# Side-chain changes in a minibinder against a UPF0178 protein

The target is the UPF0178 protein GGQ92_000347 from Gracilibacillus halotolerans.

Target sequence: MMRIFIDADACPVTDIIVEEAGKVNLHVFLVRSYAHYSTYLYPEHVTTQYIDTGNDAVDYAIVRQIWPHDLVVTQDYGLAALCLAKKTIVLHHLGYQFKQDNIDSKLMDRHLHAKARKAGKRTKGPKKFTQEQKETFRKRLRSLLYSG

Starting binder sequence: SVDAEFEAYFNAFMSFLNNELFPYFDSLDSGDDEGDDEEDDALFERLMEQYSQLWQDFARFLERVRQ

This is the structural model for those sequences.
Amino acid sequence: MMRIFIDADACPVTDIIVEEAGKVNLHVFLVRSYAHYSTYLYPEHVTTQYIDTGNDAVDYAIVRQIWPHDLVVTQDYGLAALCLAKKTIVLHHLGYQFKQDNIDSKLMDRHLHAKARKAGKRTKGPKKFTQEQKETFRKRLRSLLYSG
Amino acid sequence: SVDAEFEAYFNAFMSFLNNELFPYFDSLDSGDDEGDDEEDDALFERLMEQYSQLWQDFARFLERVRQ
């Protein structure tokens, strides 16, 4: 059975993940540093893992415990790359899936975008995270959870 | 040990990202990088070669230990 891991320190779609996972009886692990401690109570299908503060400590905890075909939600390219090495499904909160063959392209896009800004060219900024983008994420999440 | 090797491969990859690759991106965004386009492209190519090597090192370790 697929498990879901959230890099919770900077995840803007935790509520959507918890809701959709609950509909299909999948367990969610919210991995969070103590620097982002919260008293919010999640349903029983959600386990919050608090990790001692440290460089990459949350990332290490996720990479250490995931198994092939688990789902990881993160915006961090480093964590995503390592999770892909463990054959997990990795989803960005904007609704795209990280793949081994697209991480290099995304790093190249980051480089080209930064060079254009340095040269004073007007570039398309990062997409704003809107309610429409949340629904884009929900649709992609559903396709991964139901098509299994 | 397998645990010590795992930690070492993880740290090598993440340390490279945090101390070399992402700071390079940050220097471009802030305008602190005084390099021209050719110098920037050459540096980025070297950084991506290091990225690929460290990722492959981790992936090969995982194949060896079946994590």
């Amino acid at each position: 059975m697929m498990r879901i891991f959230i890099d919770a320190d900077a995840c803007p779609v935790t509520d959507i993940i918890v809701e959709e996972a609950g509909k299909v009886n999948l367990h969610v692990f919210l991995v969070r540093s103590y620097a982002h401690y919260s008293t919010y109570l999640y349903p029983e299908h959600v386990t919050t893992q608090y990790i001692d503060t440290g460089n990459d400590a949350v990332d290490y905890a996720i990479v250490r415990q995931i198994w092939p075909h688990d789902l990881v939600v993160t915006q961090d390219y480093g964590l995503a790359a390592l999770c892909l090495a463990k054959k997990t499904i990795v989803l960005h909160h904007l609704g795209y899936q990280f793949k081994q063959d697209n991480i290099d392209s995304k790093l190249m896009d980051r480089h080209l975008h930064a060079k254009a800004r340095k040269a004073g060219k007007r570039t398309k900024g990062p997409k704003k995270f809107t309610q429409e983008q949340k629904e884009t994420f929900r649709k992609r999440l559903r396709s991964l959870l139901y098509s299994g | 040990s397998v645990d010590a090797e795992f930690e070492a491969y993880f740290n090598a990859f993440m340390s490279f990202l945090n101390n070399e690759l992402f700071p390079y991106f940050d220097s471009l965004d802030s305008g602190d990088d005084e390099g021209d386009d050719e110098e920037d492209d050459a540096l980025f190519e070297r950084l991506m070669e290091q990225y690929s090597q460290l990722w492959q090192d981790f992936a090969r370790f995982l194949e060896r230990v079946r994590q």

All structures and outcomes described here are computed predictions, untested by experiment.

## 1. L17V

Binder Leu17, in helix 1, rests against target Gly78. After the L17V change, predicted binding remains comparable. The shorter valine only grazes Gly78, while binder Phe10 picks up target Val63 and binder Phe22 picks up target Tyr77, which may offset the loss. The starting sequence remains the parent, the best design so far and the basis for the next.

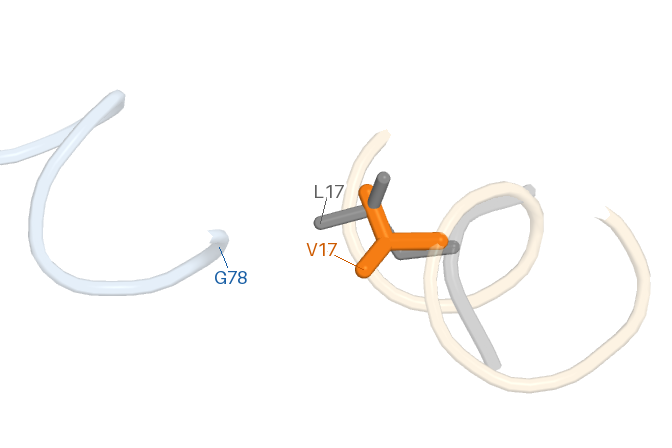
L17V beside target Gly78, with the old side chain in gray, the new one in orange and the target in blue. The close-ups each come from a single predicted structure, whose polar contacts are dashed; the text counts only contacts that most of the models share.

## 2. D29A

Binder Asp29, late in helix 1, forms a salt bridge with target Arg110. With D29A, predicted affinity goes up. Alanine lies against target Ala114 and Arg117, and binder Phe22 now contacts target Arg110. A small, helix-favoring side chain may be worth more here than a salt bridge that must compete with water. This design becomes the parent.

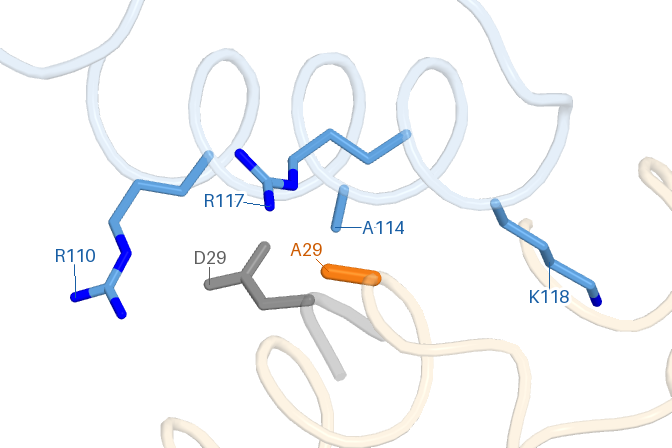
D29A with target Arg110, Ala114, Arg117 and Lys118.

## 3. L28V and G35N

Binder Leu28, in helix 1, contacts target Ala114, Lys115 and Lys118, and that last lysine also hydrogen-bonds to the backbone of Gly35 in the binder's loop. In the model, the L28V/G35N design looks like neither a better nor a worse binder than the parent. Valine no longer reaches Lys118, but asparagine preserves the hydrogen bond, presumably because a backbone contact needs no particular side chain. Neither change is kept.

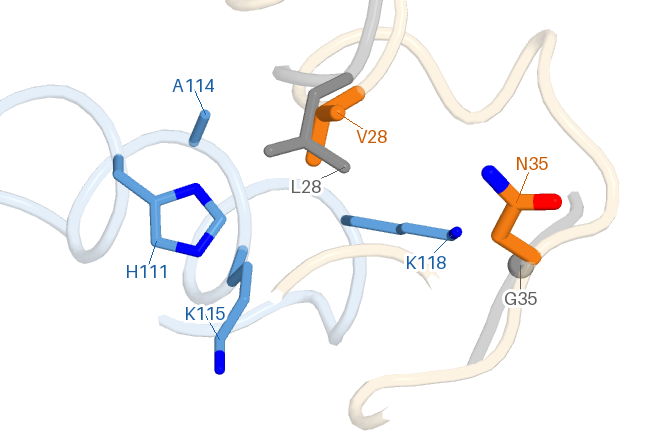
L28V and G35N with target His111, Ala114, Lys115 and Lys118.

## 4. D41N and F44Y

In helix 2, binder Asp41 hydrogen-bonds to target His111 and pairs with the charge of target Lys115. Binder Phe44 covers target Leu107, Met108 and His111. Versus the parent, the D41N/F44Y design is predicted to be an equally good binder.

Asparagine hydrogen-bonds to both former partners, and binder Asp37 takes over the salt bridge. Tyrosine gives up Leu107, as does binder Phe25, but donates a hydrogen bond to the Met108 backbone. These exchanges appear to balance, and the parent stands.

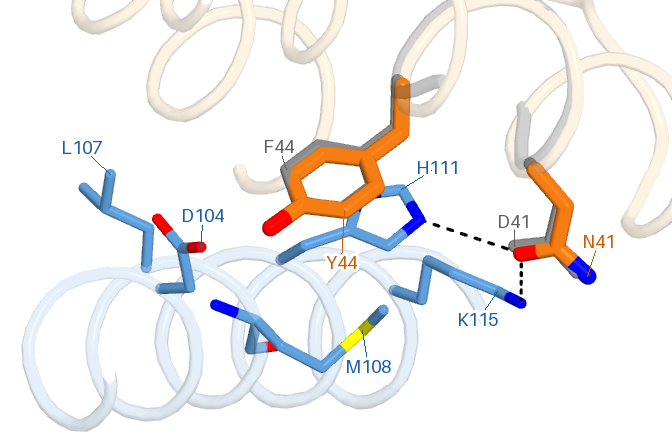
D41N and F44Y with target Asp104, Leu107, Met108, His111 and Lys115.

## 5. F25Y and F44N

Binder Phe25, in helix 1, lies on target Leu107, Arg110 and His111, sharing the leucine and histidine with binder Phe44. The F25Y/F44N design brings no predicted gain or loss. Tyrosine retains Arg110 and His111, whereas asparagine touches only His111. Binder Leu21 also leaves target Leu107, but binder Phe22 moves onto it, perhaps compensating for the thinner packing. The parent is retained.

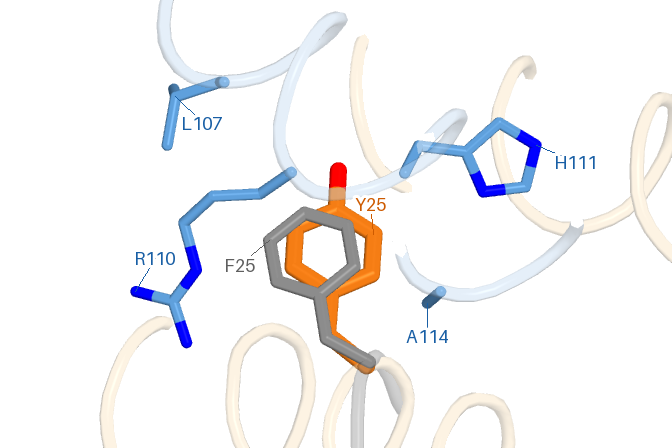
F25Y with target Leu107, Arg110, His111 and Ala114.

## 6. F44E

This change puts glutamate where binder Phe44 meets target Leu107, Met108 and His111. Predicted binding deteriorates. Glutamate finds no stable partner, binder Leu21 and Phe25 leave Leu107, and binder Tyr24 loses its packing against His111, although binder Phe22 again moves onto Leu107.

Since tyrosine and asparagine are tolerated here, albeit alongside other changes, charge is a likelier cause than loss of the ring. A carboxylate is costly to strip of water beside leucine and methionine. The change is discarded.

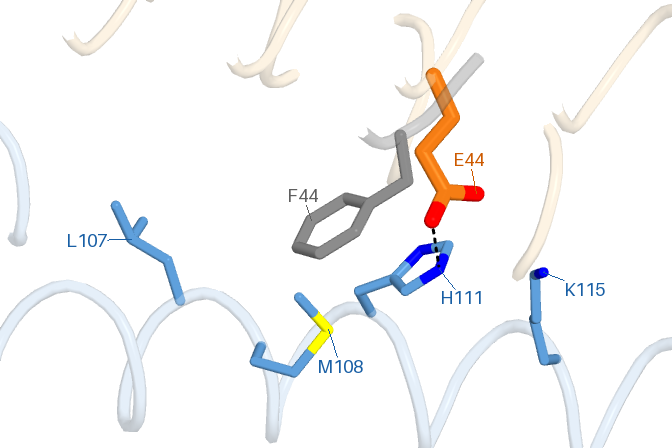
F44E with target Leu107, Met108, His111 and Lys115.

## 7. A29D and W55F

Binder Ala29 touches target Ala114 and Arg117. Binder Trp55, in helix 2, sits against target Ala81, Ala85 and Gln100 and hydrogen-bonds to the Ala81 backbone. As modelled, the A29D/W55F design looks like a worse binder than the parent.

Aspartate forms a salt bridge with Arg117, and binder Phe22 loses target Arg110. Phenylalanine keeps the tryptophan's packing partners but cannot donate its hydrogen bond. Undoing the favorable D29A change could explain the decline, so the cost of W55F, if any, is unclear. Neither change is carried forward.

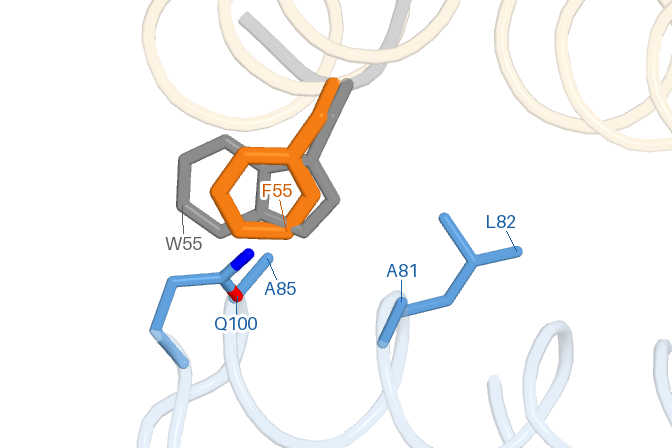
W55F with target Ala81, Leu82, Ala85 and Gln100.

## 8. F13R and F22M

Both positions lie in helix 1, where binder Phe13 covers target Gly78, Ala81 and Leu82, and binder Phe22 contacts target Tyr77 and Arg110. Versus the parent, the F13R/F22M design is predicted to be a far weaker binder. It cannot be placed reliably on the target, so its contacts are unknown. Forcing a charged arginine onto a nonpolar patch is a plausible cause, though neither change is tried alone. The parent stays.

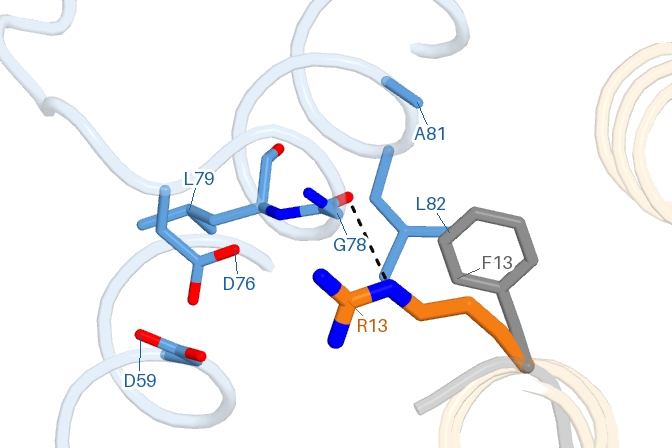
F13R with target residues including Gly78, Leu79, Ala81 and Leu82.

## 9. N18R and F22D

Binder Asn18 hydrogen-bonds to target Asp56, and one helical turn along, binder Phe22 leans on target Tyr77 and Arg110. The N18R/F22D design is one to keep, with better predicted binding.

Arginine forms salt bridges with target Asp56, Asp59 and Asp76. Aspartate stays against Tyr77, hydrogen-bonds to it and pairs with Arg110. Binder Phe10 also gains target Val63, and binder Leu17 gains target Tyr77. The likely reason is that each new charge faces its opposite, although the credit cannot be divided between them. Both changes join D29A in the new parent.

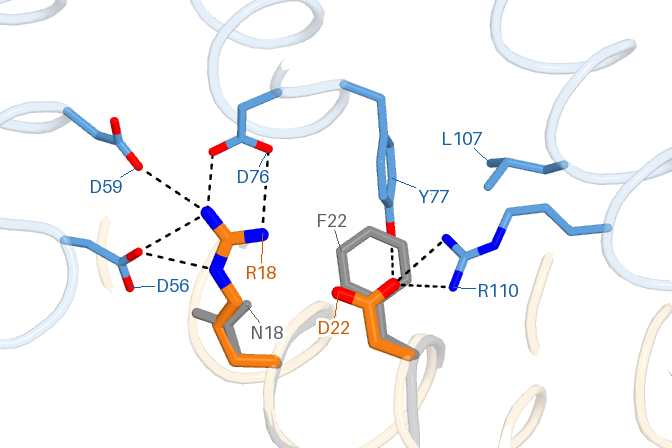
N18R and F22D with target Asp56, Asp59, Asp76, Tyr77 and Arg110.

## 10. L28V and W55L

These changes shorten binder Leu28, which reaches target Lys118, and binder Trp55, which spans target Ala81, Ala85 and Gln100. The prediction shows neither gain nor loss. Valine lets go of Lys118, leucine retains only Ala81 without the hydrogen bond, and binder Met14 and Leu17 lose target Gly78. The contacts do not explain this tolerance, but the tryptophan's hydrogen bond seems dispensable in this parent. Neither change is adopted.

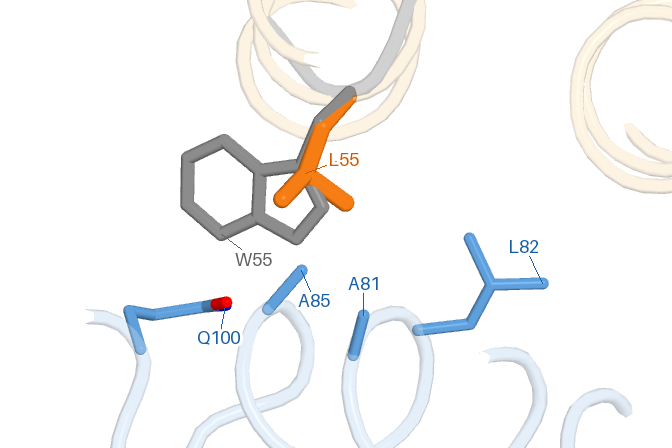
W55L with target Ala81, Leu82, Ala85 and Gln100.

## 11. E7R and L28V

Binder Glu7, early in helix 1, lies against target Tyr60. Its charge is reversed, and binder Leu28, beside target Ala114, Lys115 and Lys118, again becomes valine. Computed binding remains comparable. Valine loses Lys118 as before, and arginine still rests on Tyr60, suggesting that this contact uses the side chain's carbon atoms more than its charge. The parent is unchanged.

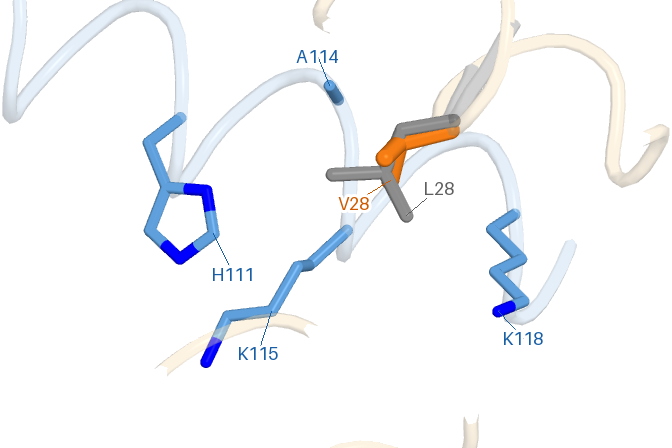
L28V with target His111, Ala114, Lys115 and Lys118.

## 12. D3N and D37S

Binder Asp3, in helix 1, forms a salt bridge with target Arg64, while binder Asp37, in helix 2, only brushes target Lys115. With D3N and D37S, predicted affinity holds level. Asparagine hydrogen-bonds to Arg64 and serine to Lys115. Binder Asp40 also gains contact with that lysine, while binder Leu21 loses target Leu107. Neutral hydrogen-bonding groups seem adequate at these two positions, but the parent stays.

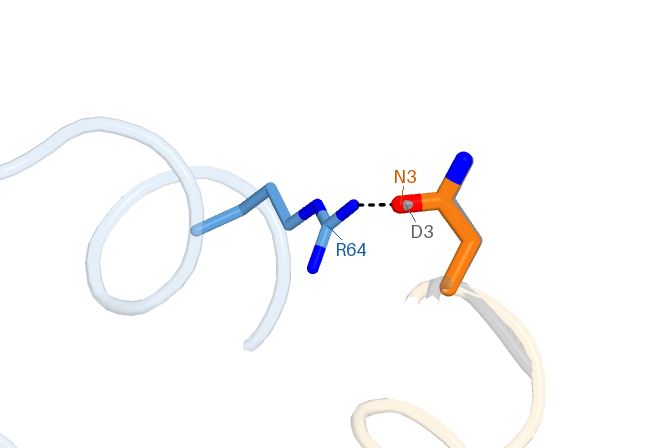
D3N with target Arg64.

## 13. L28V

Here the only change is at binder Leu28, which touches target Ala114, Lys115 and Lys118. In the model, the L28V design looks no better and no worse than the parent. Valine keeps Ala114 and Lys115, so leucine's extra reach to Lys118 apparently adds little. Leucine is retained.

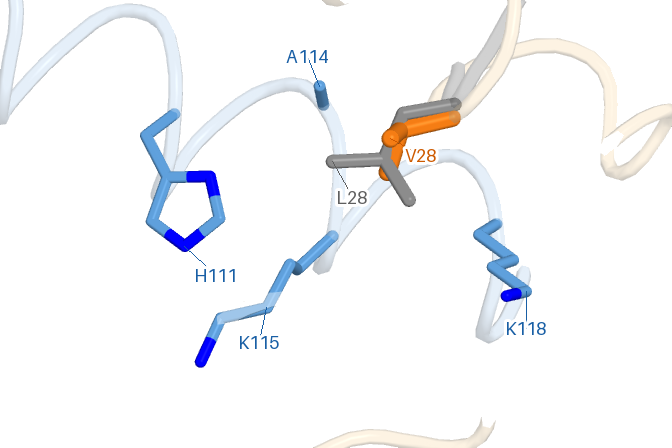
L28V beside target His111, Ala114, Lys115 and Lys118.

## 14. D3E and L28V

D3E lengthens the binder acid paired with target Arg64, and L28V shortens the side chain touching target Lys118. Versus the parent, this design is expected to bind equally well. Valine again loses Lys118, and glutamate merely skims target Tyr60 and Arg64. Together with design 12, this suggests that the salt bridge at binder position 3 contributes little. Neither change is kept.

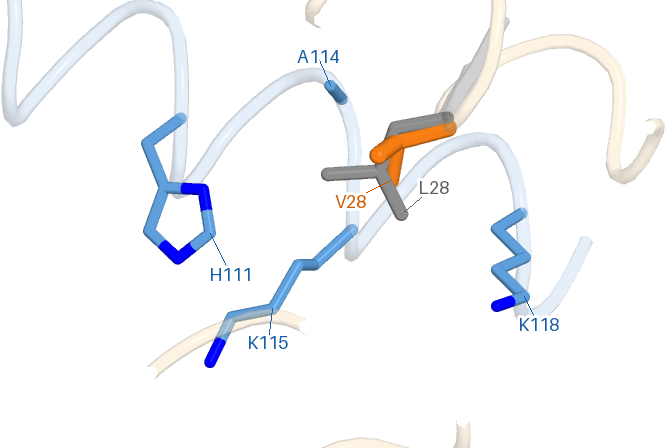
L28V among target His111, Ala114, Lys115 and Lys118.

## 15. A29Y and F58A

Binder Ala29 sits against target Ala114 and Arg117, and binder Phe58, in helix 2, nestles among target Val63, Leu82 and Ala85. The A29Y/F58A design is one to drop, with far worse predicted binding.

Tyrosine keeps the alanine's partners, adds packing and a hydrogen bond with target His113, and makes a backbone hydrogen bond with Arg117. Binder Ala58, however, scarcely reaches Leu82. Binder Phe10, Leu17 and Leu28 also lose target Val63, Gly78 and Lys118, respectively. A gap in the hydrophobic interface is the likeliest cause, though a penalty from the bulky tyrosine cannot be excluded.

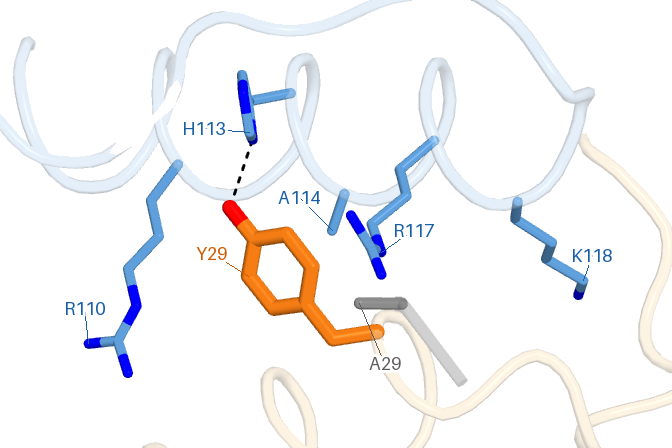
A29Y with target Arg110, His113, Ala114, Arg117 and Lys118.

## 16. A42E and A59V

In helix 2, binder Ala42 has no lasting contact with the target, and binder Ala59 lies just within reach of target Ala85. After A42E and A59V, modelled binding remains comparable. Glutamate likewise finds no partner, while valine settles against Ala85, an addition apparently too small to matter. The parent stands.

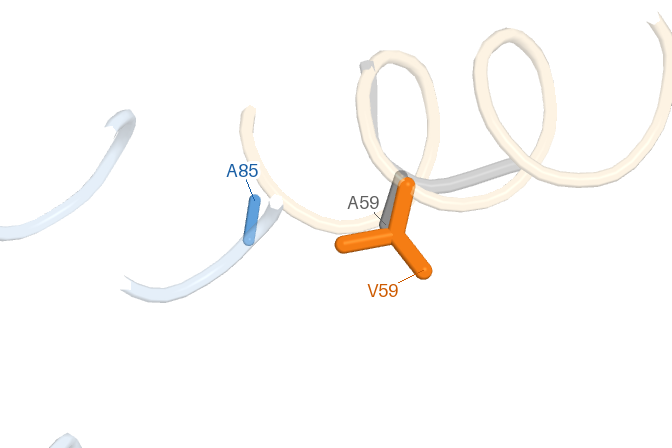
A59V with target Ala85.

## The resulting binder

The best overall is design 9, which carries N18R, F22D and D29A. It is predicted to bind better than the starting sequence, and its interface is modelled with confidence.

Final binder sequence: SVDAEFEAYFNAFMSFLRNELDPYFDSLASGDDEGDDEEDDALFERLMEQYSQLWQDFARFLERVRQ

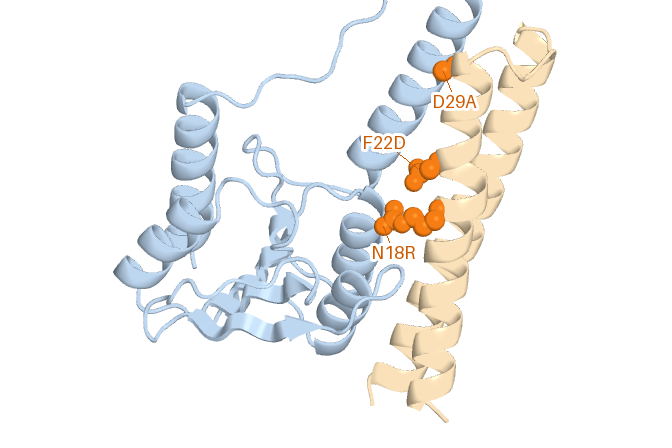
The final complex, with the target in pale blue, the binder in pale orange and the side chains changed from the start as orange spheres.

## What this target wants from a binder

The predictions favor large nonpolar side chains over target Val63, Gly78, Ala81, Leu82 and Ala85. Binder Phe13 and Phe58 appear to be the anchors, although each is changed only as part of a pair. Binder Phe6, Phe10, Met14 and Leu62 extend this surface but are never varied, and positions 17 and 55 can accept smaller hydrophobic residues.

Beside this patch, they favor complementary charges: arginine at binder position 18 for target Asp56, Asp59 and Asp76, together with aspartate at position 22 for target Tyr77 and Arg110. Against target Ala114 and Arg117, alanine at binder position 29 fares better than aspartate. Binder Tyr24, Phe25 and Phe44 surround target His111, with some latitude for uncharged replacements at 25 and 44. Binder positions 3, 7, 28, 35, 37, 41, 42 and 59 accept the changes tried without benefit.

The predictions argue against an acid at binder position 29 or 44 and, less directly, against a charge at 13 or a small residue at 58. A new salt bridge or hydrogen bond is not enough to improve predicted binding, particularly when hydrophobic packing is lost in the same design.